# Designing a minibinder for the KH-like domain of GTPase Der

The target is the KH-like domain of GTPase Der from Pelodictyon phaeoclathratiforme.

Target sequence: RKISTSVLNKFLEEALSHTHPSTKSGKELKIKYMTQINAAWPVFAFFCNDPLLVQANFRKFLENKLREHFSLEGVPISMRFMQK

Starting binder sequence: DKEILKKIKKVDKLYKKYKKLVEEGEDYKDTLKKLVEAERDFAATVYEKTGNEGRMIFFNMLANIGEDVLETGEVFLLEDALDDIEEIIDEYEN

In silico complex, binder last:
Amino acid sequence: RKISTSVLNKFLEEALSHTHPSTKSGKELKIKYMTQINAAWPVFAFFCNDPLLVQANFRKFLENKLREHFSLEGVPISMRFMQK
Amino acid sequence: DKEILKKIKKVDKLYKKYKKLVEEGEDYKDTLKKLVEAERDFAATVYEKTGNEGRMIFFNMLANIGEDVLETGEVFLLEDALDDIEEIIDEYEN
């Protein structure tokens, strides 16, 4: 299933409006954009200021939000975080 | 690489024109089609010459958004995309 890139970025903005992930350094993790990569299963790329700031609990938060919003429960997905 | 710089400057110019047409309520469709083509062309070129997958994906993302707008008629602009494009231009000029 291919999800519109505009829809994905509207989702991202809304999902992050309630949550500011903490980091070990105190530096704020900023995720600016997302897109779906063309692959055999859903692969989502996120563009952020520093991929090393992404902690496991925040990654799980995003995964859960994606699955709920786009009805992807039980669907294998991959998430990649890339430096902008 | 002069080819990379030429192509990203084309994207930058078309993106600025597209944004201005949207802001002024003018017909943007021809400019947006050219922008999508330039974004795809740059994405392919930067990956082919440098292996930078992140930049390839980023510019293909921008092209995908442009195609969404052409299909739906609903404009969606990423707030900081021009800043990010211009950071890459600065890298190649310096």

All structures and binding effects here are computed rather than measured, so they may be mistaken.

## Gly54→Ser + Ala81→Val

What happens when two small binder residues grow, Gly54 in helix 3 to serine and Ala81 in helix 4 to valine?

Result: This variant is predicted to bind slightly better than the start and becomes the best design so far. Gly54 only grazes the target's Phe47 and Met82, whereas serine rests against Met82 and hydrogen bonds to the backbone of target Gln83. Val81 packs against target Tyr33, whose hydrogen bond to the binder backbone shifts from position 81 to Glu79. Either mutation, or both, could account for the gain.

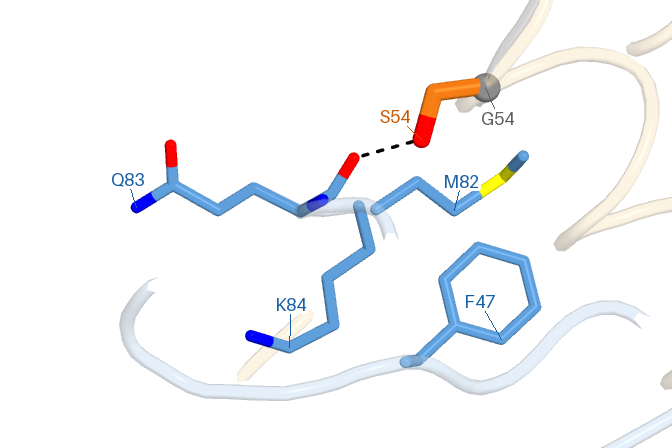
Gly54→Ser, with the old side chain in gray, the new one in orange, and target Phe47, Met82, Gln83 and Lys84 in blue. Throughout, dashed lines are the polar contacts of just the one model drawn; some don't hold up in repeat predictions, and the text doesn't count them.

## Phe76→Tyr

How does adding a hydroxyl to Phe76, in the binder loop between helices 3 and 4, affect the design?

Result: The mutation is computed to be slightly favorable and is carried forward. The ring still lies against the target's helical residues Ser6, Asn9 and Lys10. A new hydrogen bond to the backbone of Asn9 may supply the small benefit.

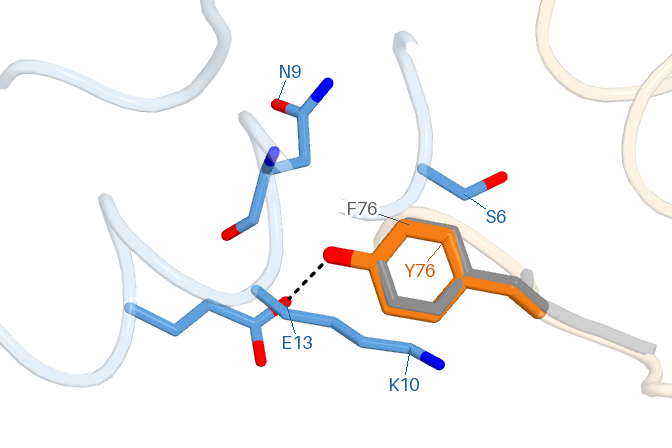
Phe76→Tyr beside target Ser6, Asn9, Lys10 and Glu13.

## Ile85→Glu

What does a negative charge do in place of Ile85, in binder helix 4?

Result: The variant is predicted to bind worse than the best design so far, so Ile85 stays. Neither side chain touches the target consistently, though binder Phe58 loses its contact with target Lys84. Replacing a hydrophobic residue with a charged one may disturb the binder's own packing.

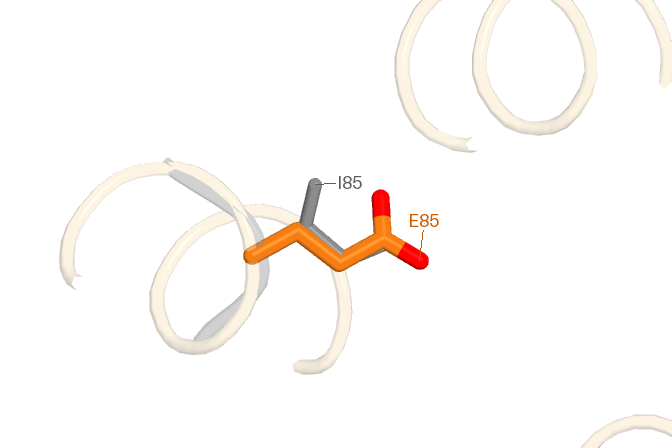
Ile85→Glu, with no target residue near enough to show.

## Ser54→Trp

How does the design respond to a bulky tryptophan at position 54 of helix 3?

Result: It is predicted to bind slightly worse, and serine is retained. Tryptophan spreads across target Phe47, Met82, Gln83 and Lys84 but gives up the hydrogen bond to the Gln83 backbone. Binder Phe58 also parts from target Lys84, and one salt bridge is exchanged for another elsewhere. The broader packing apparently does not repay the losses.

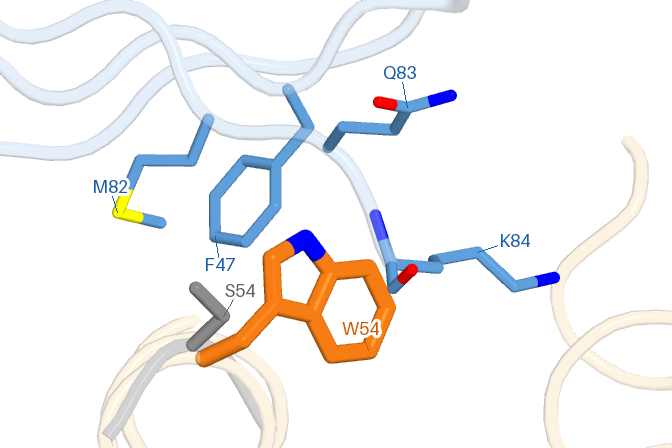
Ser54→Trp with target Phe47, Met82, Gln83 and Lys84.

## Phe58→Gln

What follows when aromatic Phe58 in binder helix 3 becomes a polar glutamine?

Result: This mutation is computed to be strongly unfavorable and is dropped. Phenylalanine packs against target Tyr33, Phe47 and Lys84, while glutamine reaches only Phe47. Despite new contacts elsewhere, binder Ser54 and Asn64 lose their hydrogen bonds to the target. A flexible amide is probably a poor substitute for a flat, nonpolar ring on this aromatic patch.

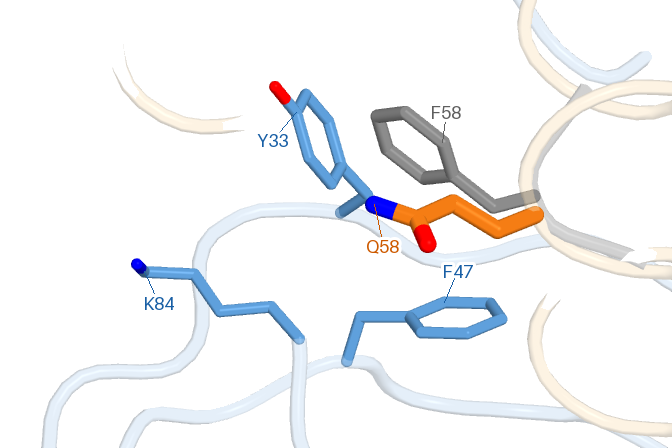
Phe58→Gln with target Tyr33, Phe47 and Lys84.

## Ser54→Leu

How does a medium-sized hydrophobic residue compare with the binder's Ser54?

Result: With leucine, the design is predicted to bind slightly worse, so serine stays. Leucine touches target Phe47 but has no hydroxyl to bond with the backbone of target Gln83. Tryptophan loses that bond too, which suggests that a small polar group is worth a little more here than added bulk.

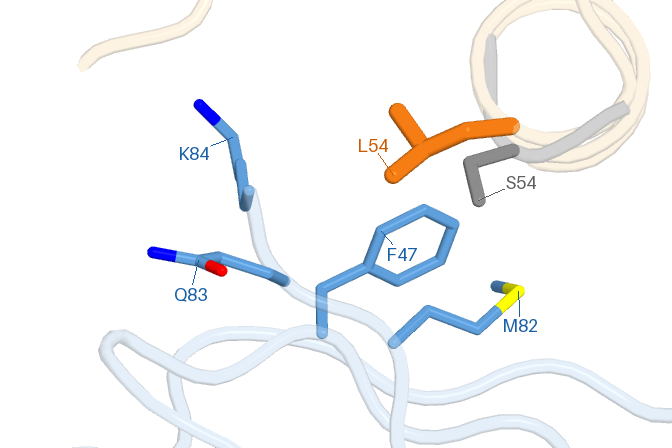
Ser54→Leu near target Phe47, Met82, Gln83 and Lys84.

## Ile65→Ser

What is the effect of shrinking Ile65 in binder helix 3 to serine?

Result: The variant is predicted to bind worse and is set aside. Both residues touch target Thr5, but the surroundings rearrange. Binder Met61 and Leu78 gain contact with Thr5, while Met61 leaves target Phe47 and binder Asn64 loses its hydrogen bond to Thr5. Isoleucine's nonpolar bulk may help seat the helix.

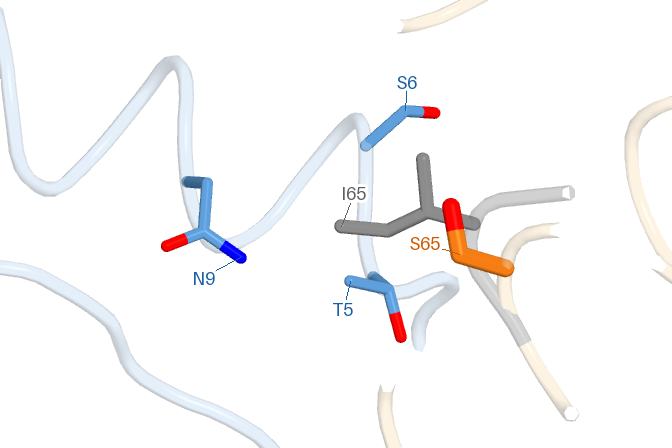
Ile65→Ser with target Thr5, Ser6 and Asn9.

## Tyr47→Glu

What comes of replacing the binder's Tyr47, in helix 2, with glutamate?

Result: The change is computed to be slightly favorable, and Glu47 joins the best design so far. Neither residue has a lasting contact with the target, so the contacts do not explain the gain.

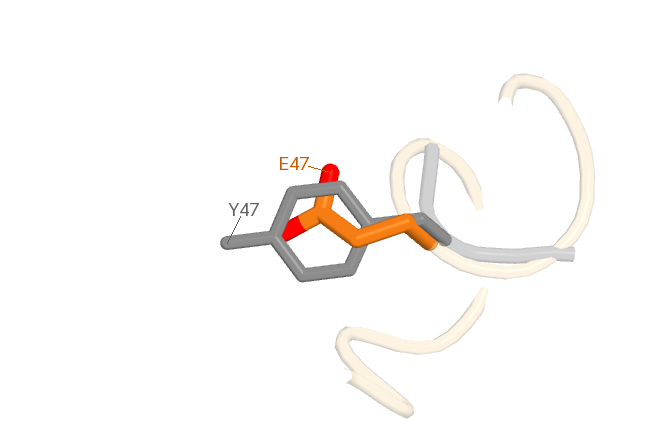
Tyr47→Glu, with no target residue close enough to appear.

## Glu53→Tyr + Arg55→Asp

How does the binder fare with tyrosine at position 53 and a reversed charge at position 55, both in helix 3?

Result: Predicted binding is about the same, and neither mutation is kept. The salt bridge from Glu53 to target Arg80 becomes a hydrogen bond from tyrosine. Asp55 forms a salt bridge with target Lys84, which Arg55 hardly reaches, but binder Asp84 loses its own bridge to that lysine, as does binder Glu74 with target Lys10. These gains and losses may cancel.

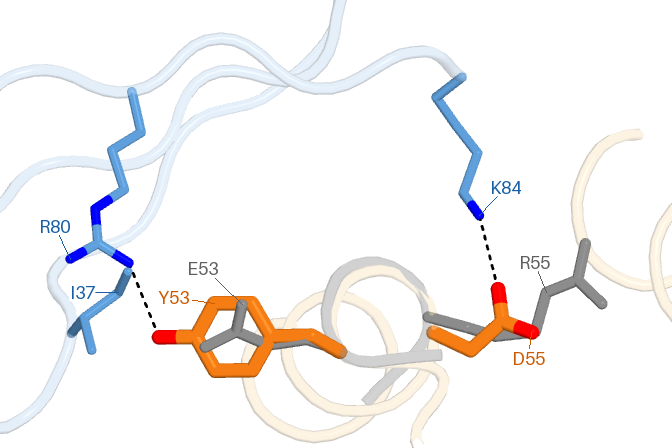
Glu53→Tyr + Arg55→Asp with target Ile37, Arg80 and Lys84.

## Phe58→Val

What if binder position 58 remains hydrophobic but becomes a smaller valine?

Result: This variant is predicted to bind far worse, and Phe58 remains. Valine still meets target Tyr33 and Phe47 but misses Lys84. Nearby, binder Ile57 loses target Ile37, and binder Met61 loses Phe47. Taken with the glutamine variant, this suggests that the site needs the ring's size and shape as well as its nonpolar character.

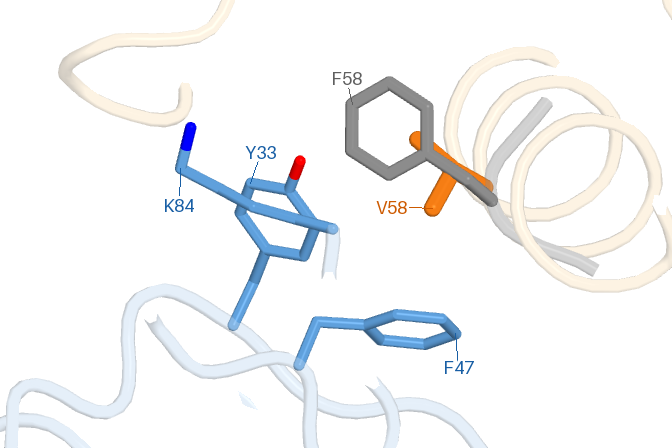
Phe58→Val beside target Tyr33, Phe47 and Lys84.

## Tyr76→Phe + Glu79→Asp

What happens when the binder loop loses the hydroxyl at position 76 and takes a shorter acid at 79?

Result: The pair is computed to be roughly neutral and is not adopted. Phenylalanine covers target Ser6, Asn9 and Lys10 as tyrosine does. Position 79 bonds to target Tyr33 through its backbone, which aspartate also does. The separate effects of the mutations cannot be read from this variant.

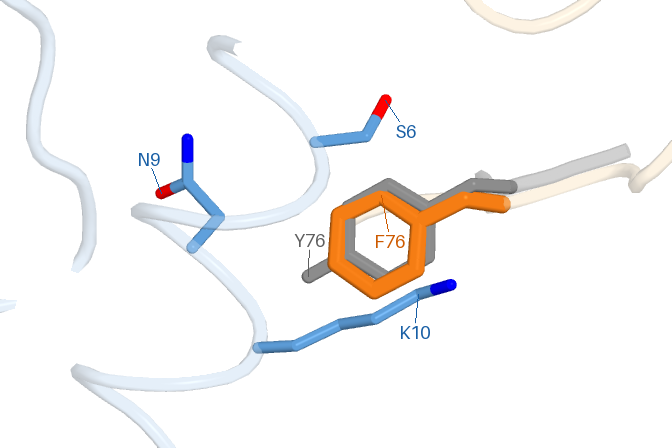
Tyr76→Phe with target Ser6, Asn9 and Lys10.

## Met61→Leu

How does branched leucine compare with flexible Met61 in binder helix 3?

Result: The two designs are predicted to bind about equally, and methionine stays. Leucine keeps contact with target Thr35 and Phe47 while trading Tyr33 for Thr5 and Met34. Binder Asp68 loses some hydrogen bonding, and binder Glu87 gains a salt bridge to target Lys84. The site seems to accept either of these similarly sized hydrophobic residues.

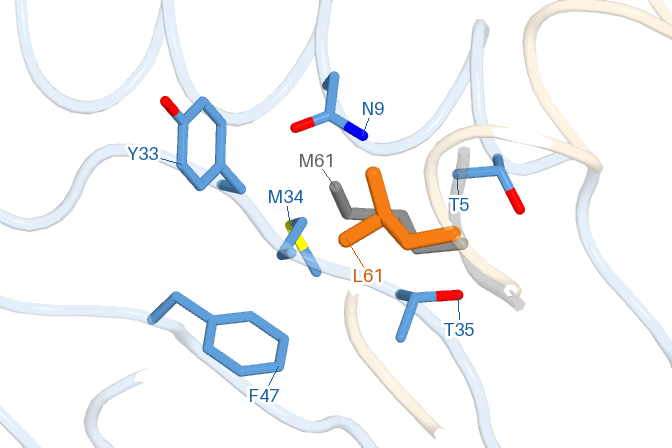
Met61→Leu among target Thr5, Asn9, Tyr33, Met34, Thr35 and Phe47.

## Val81→Phe

What does an aromatic ring do in place of Val81 in binder helix 4?

Result: Computed binding hardly changes, so valine is retained. In this comparison both side chains only brush target Tyr33, and contacts elsewhere are both gained and lost. The ring appears to find no extra target surface to cover.

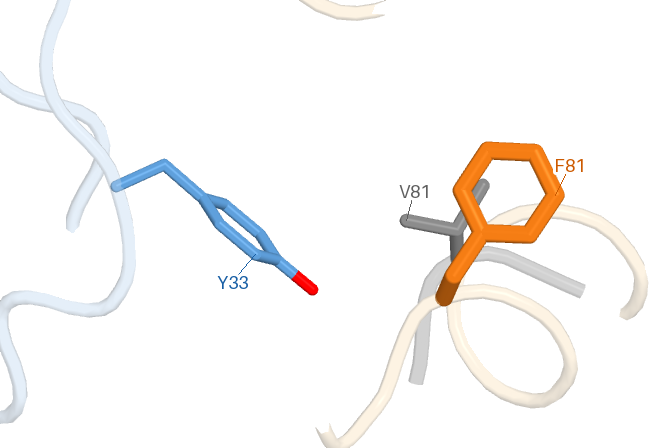
Val81→Phe next to target Tyr33.

## Asp68→Glu

What is the effect of lengthening Asp68 in binder helix 3 by one carbon?

Result: The mutation is computed to be unfavorable and is discarded. Aspartate hydrogen bonds to target Ser4 and Ser6 and to the backbone of Thr5 and Ser6, at the start of a helix, where exposed amide groups suit a negative charge. Glutamate keeps most of these bonds but loses the one to Ser4, and binder Phe58, Met61 and Asn64 each lose some packing. With the charge unchanged, the extra length is the likely cause.

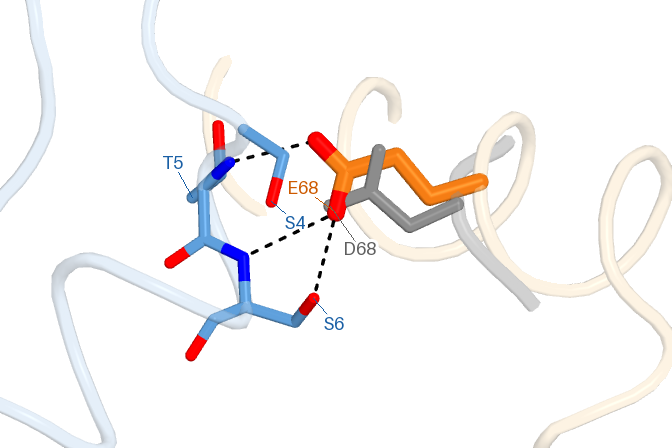
Asp68→Glu with target Ser4, Thr5 and Ser6.

## Tyr76→Ser

How does the binder loop respond when position 76 has a hydroxyl but no ring?

Result: The serine variant is predicted to bind far worse and is not kept. Packing against target Ser6, Asn9 and Lys10 disappears, with no stable contact from serine to replace it. Binder Phe58, Asn64 and Asp68 lose contacts as well, so the ring probably helps anchor the whole binder.

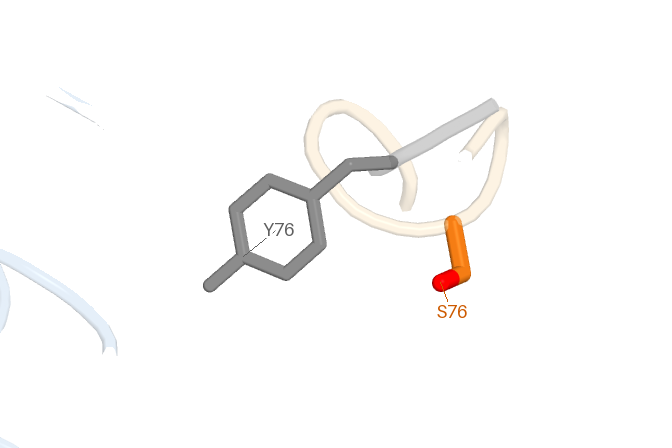
Tyr76→Ser, with the old binder superimposed on the new pose and no target residue near enough to show.

## Asn64→Asp

What follows when the amide of Asn64 in binder helix 3 becomes an acid?

Result: This variant is predicted to bind slightly better and becomes the best design so far. Aspartate preserves the packing and hydrogen bond with target Thr5 and adds a salt bridge to target Lys2. Binder Arg55 also gains a hydrogen bond to the backbone of target Lys84. The benefit plausibly comes from adding a complementary charge with almost no change in shape.

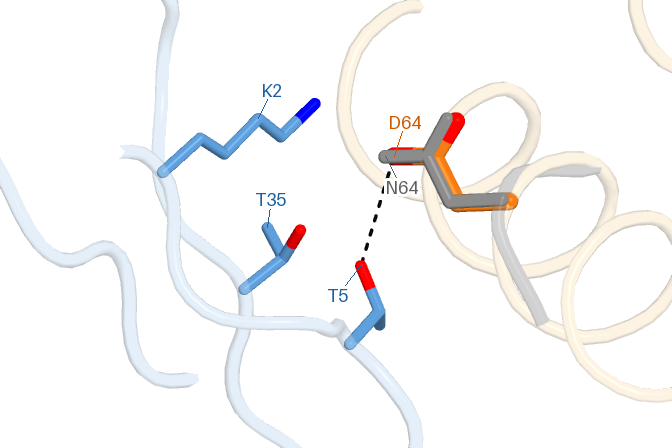
Asn64→Asp with target Lys2, Thr5 and Thr35.

## Val81→Leu

What does the longer leucine do at position 81 of binder helix 4?

Result: The mutation is computed to be about neutral, and valine stays. Here valine packs against target Tyr33 while leucine only skims it, and several salt bridges change elsewhere. As with phenylalanine, extra size seems to offer nothing.

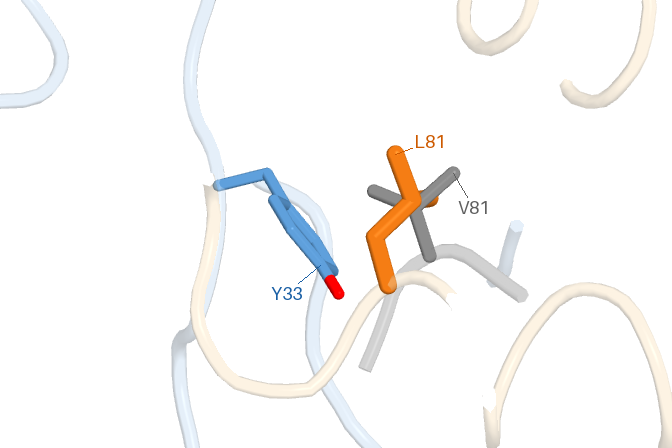
Val81→Leu next to target Tyr33.

## Tyr76→Phe

What happens when the binder's Tyr76 loses its hydroxyl as a single mutation, now with Asp64 present?

Result: The variant is predicted to bind worse, so tyrosine is retained. Both rings lie against target Ser6, Asn9 and Lys10, and the local contacts do not explain the difference. The losses are farther off, at binder Ser54, Arg55 and Asp84. The outcome agrees with the earlier gain from tyrosine, although the neutral variant with Glu79→Asp suggests that the hydroxyl's value depends on the surrounding sequence.

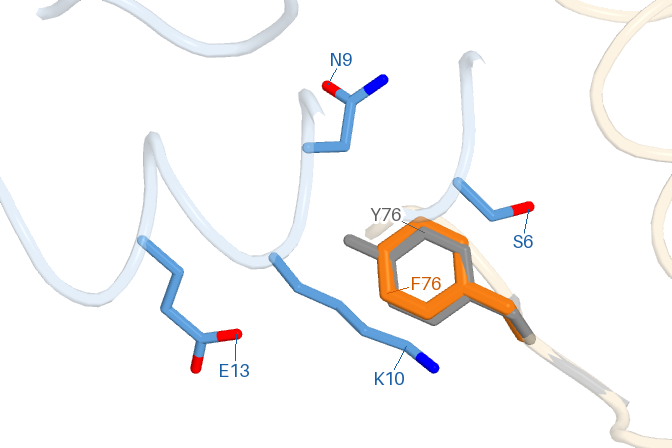
Tyr76→Phe beside target Ser6, Asn9, Lys10 and Glu13.

## Asp84→Glu

How does a longer acid compare with Asp84 in binder helix 4?

Result: It is computed to be probably unfavorable, and aspartate stays. Glutamate maintains the salt bridges to target Lys32 and Lys84 but loses the hydrogen bond and packing with target Tyr33. Binder Val81 also loses contact with that ring. The shorter acid may be better placed to engage the lysines and the tyrosine together.

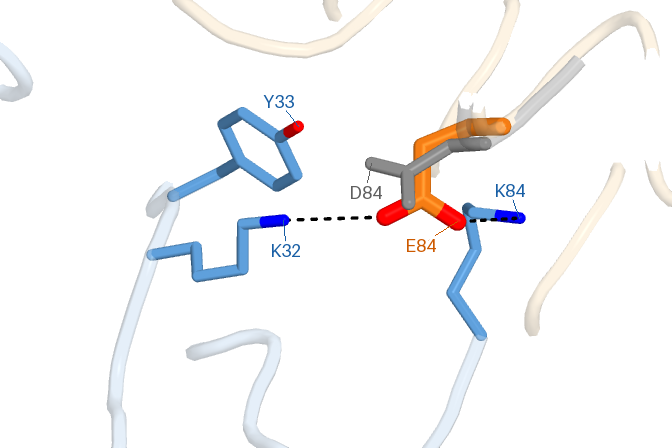
Asp84→Glu with target Lys32, Tyr33 and Lys84.

## Tyr47→Glu + Gly54→Ser + Asn64→Asp + Phe76→Tyr + Ala81→Val

The best design overall carries these five mutations. Each accepted step is slight, yet the finished design is predicted to bind far better than the start, with a confidently modelled interface.

Final binder sequence: DKEILKKIKKVDKLYKKYKKLVEEGEDYKDTLKKLVEAERDFAATVEEKTGNESRMIFFNMLADIGEDVLETGEVYLLEDVLDDIEEIIDEYEN

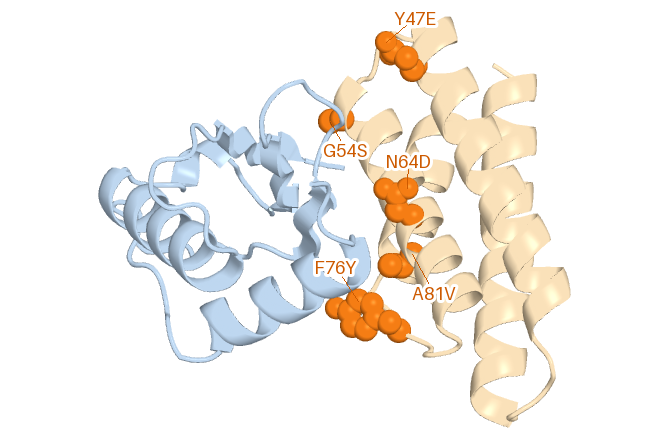
The final complex, with the target in pale blue, the binder in pale orange and side chains that differ from the start as orange spheres.

## What this target wants from a binder

The predictions most strongly favor two aromatic anchors on the binder: Phe58 against target Tyr33 and Phe47, and a ring at 76, preferably tyrosine, against target Ser6, Asn9 and Lys10. Binder Ile57, Met61 and Ile65 extend the nonpolar face, with leucine tolerated at 61.

Around this face, the predictions favor short polar side chains. Binder Asp68 caps the target helix, Asp64 pairs with target Lys2, and Ser54 bonds to the backbone of target Gln83. Less certainly, aspartate is preferred at binder position 84, between target Lys32, Tyr33 and Lys84. Away from the interface, binder Glu47 is slightly favored for reasons that remain unclear.

The binder changes to avoid, according to the predictions, are removing either aromatic ring, lengthening Asp68 and probably Asp84, putting bulky hydrophobic residues at 54, and replacing Ile65 with serine or Ile85 with glutamate. Enlarging Val81 brings no predicted benefit.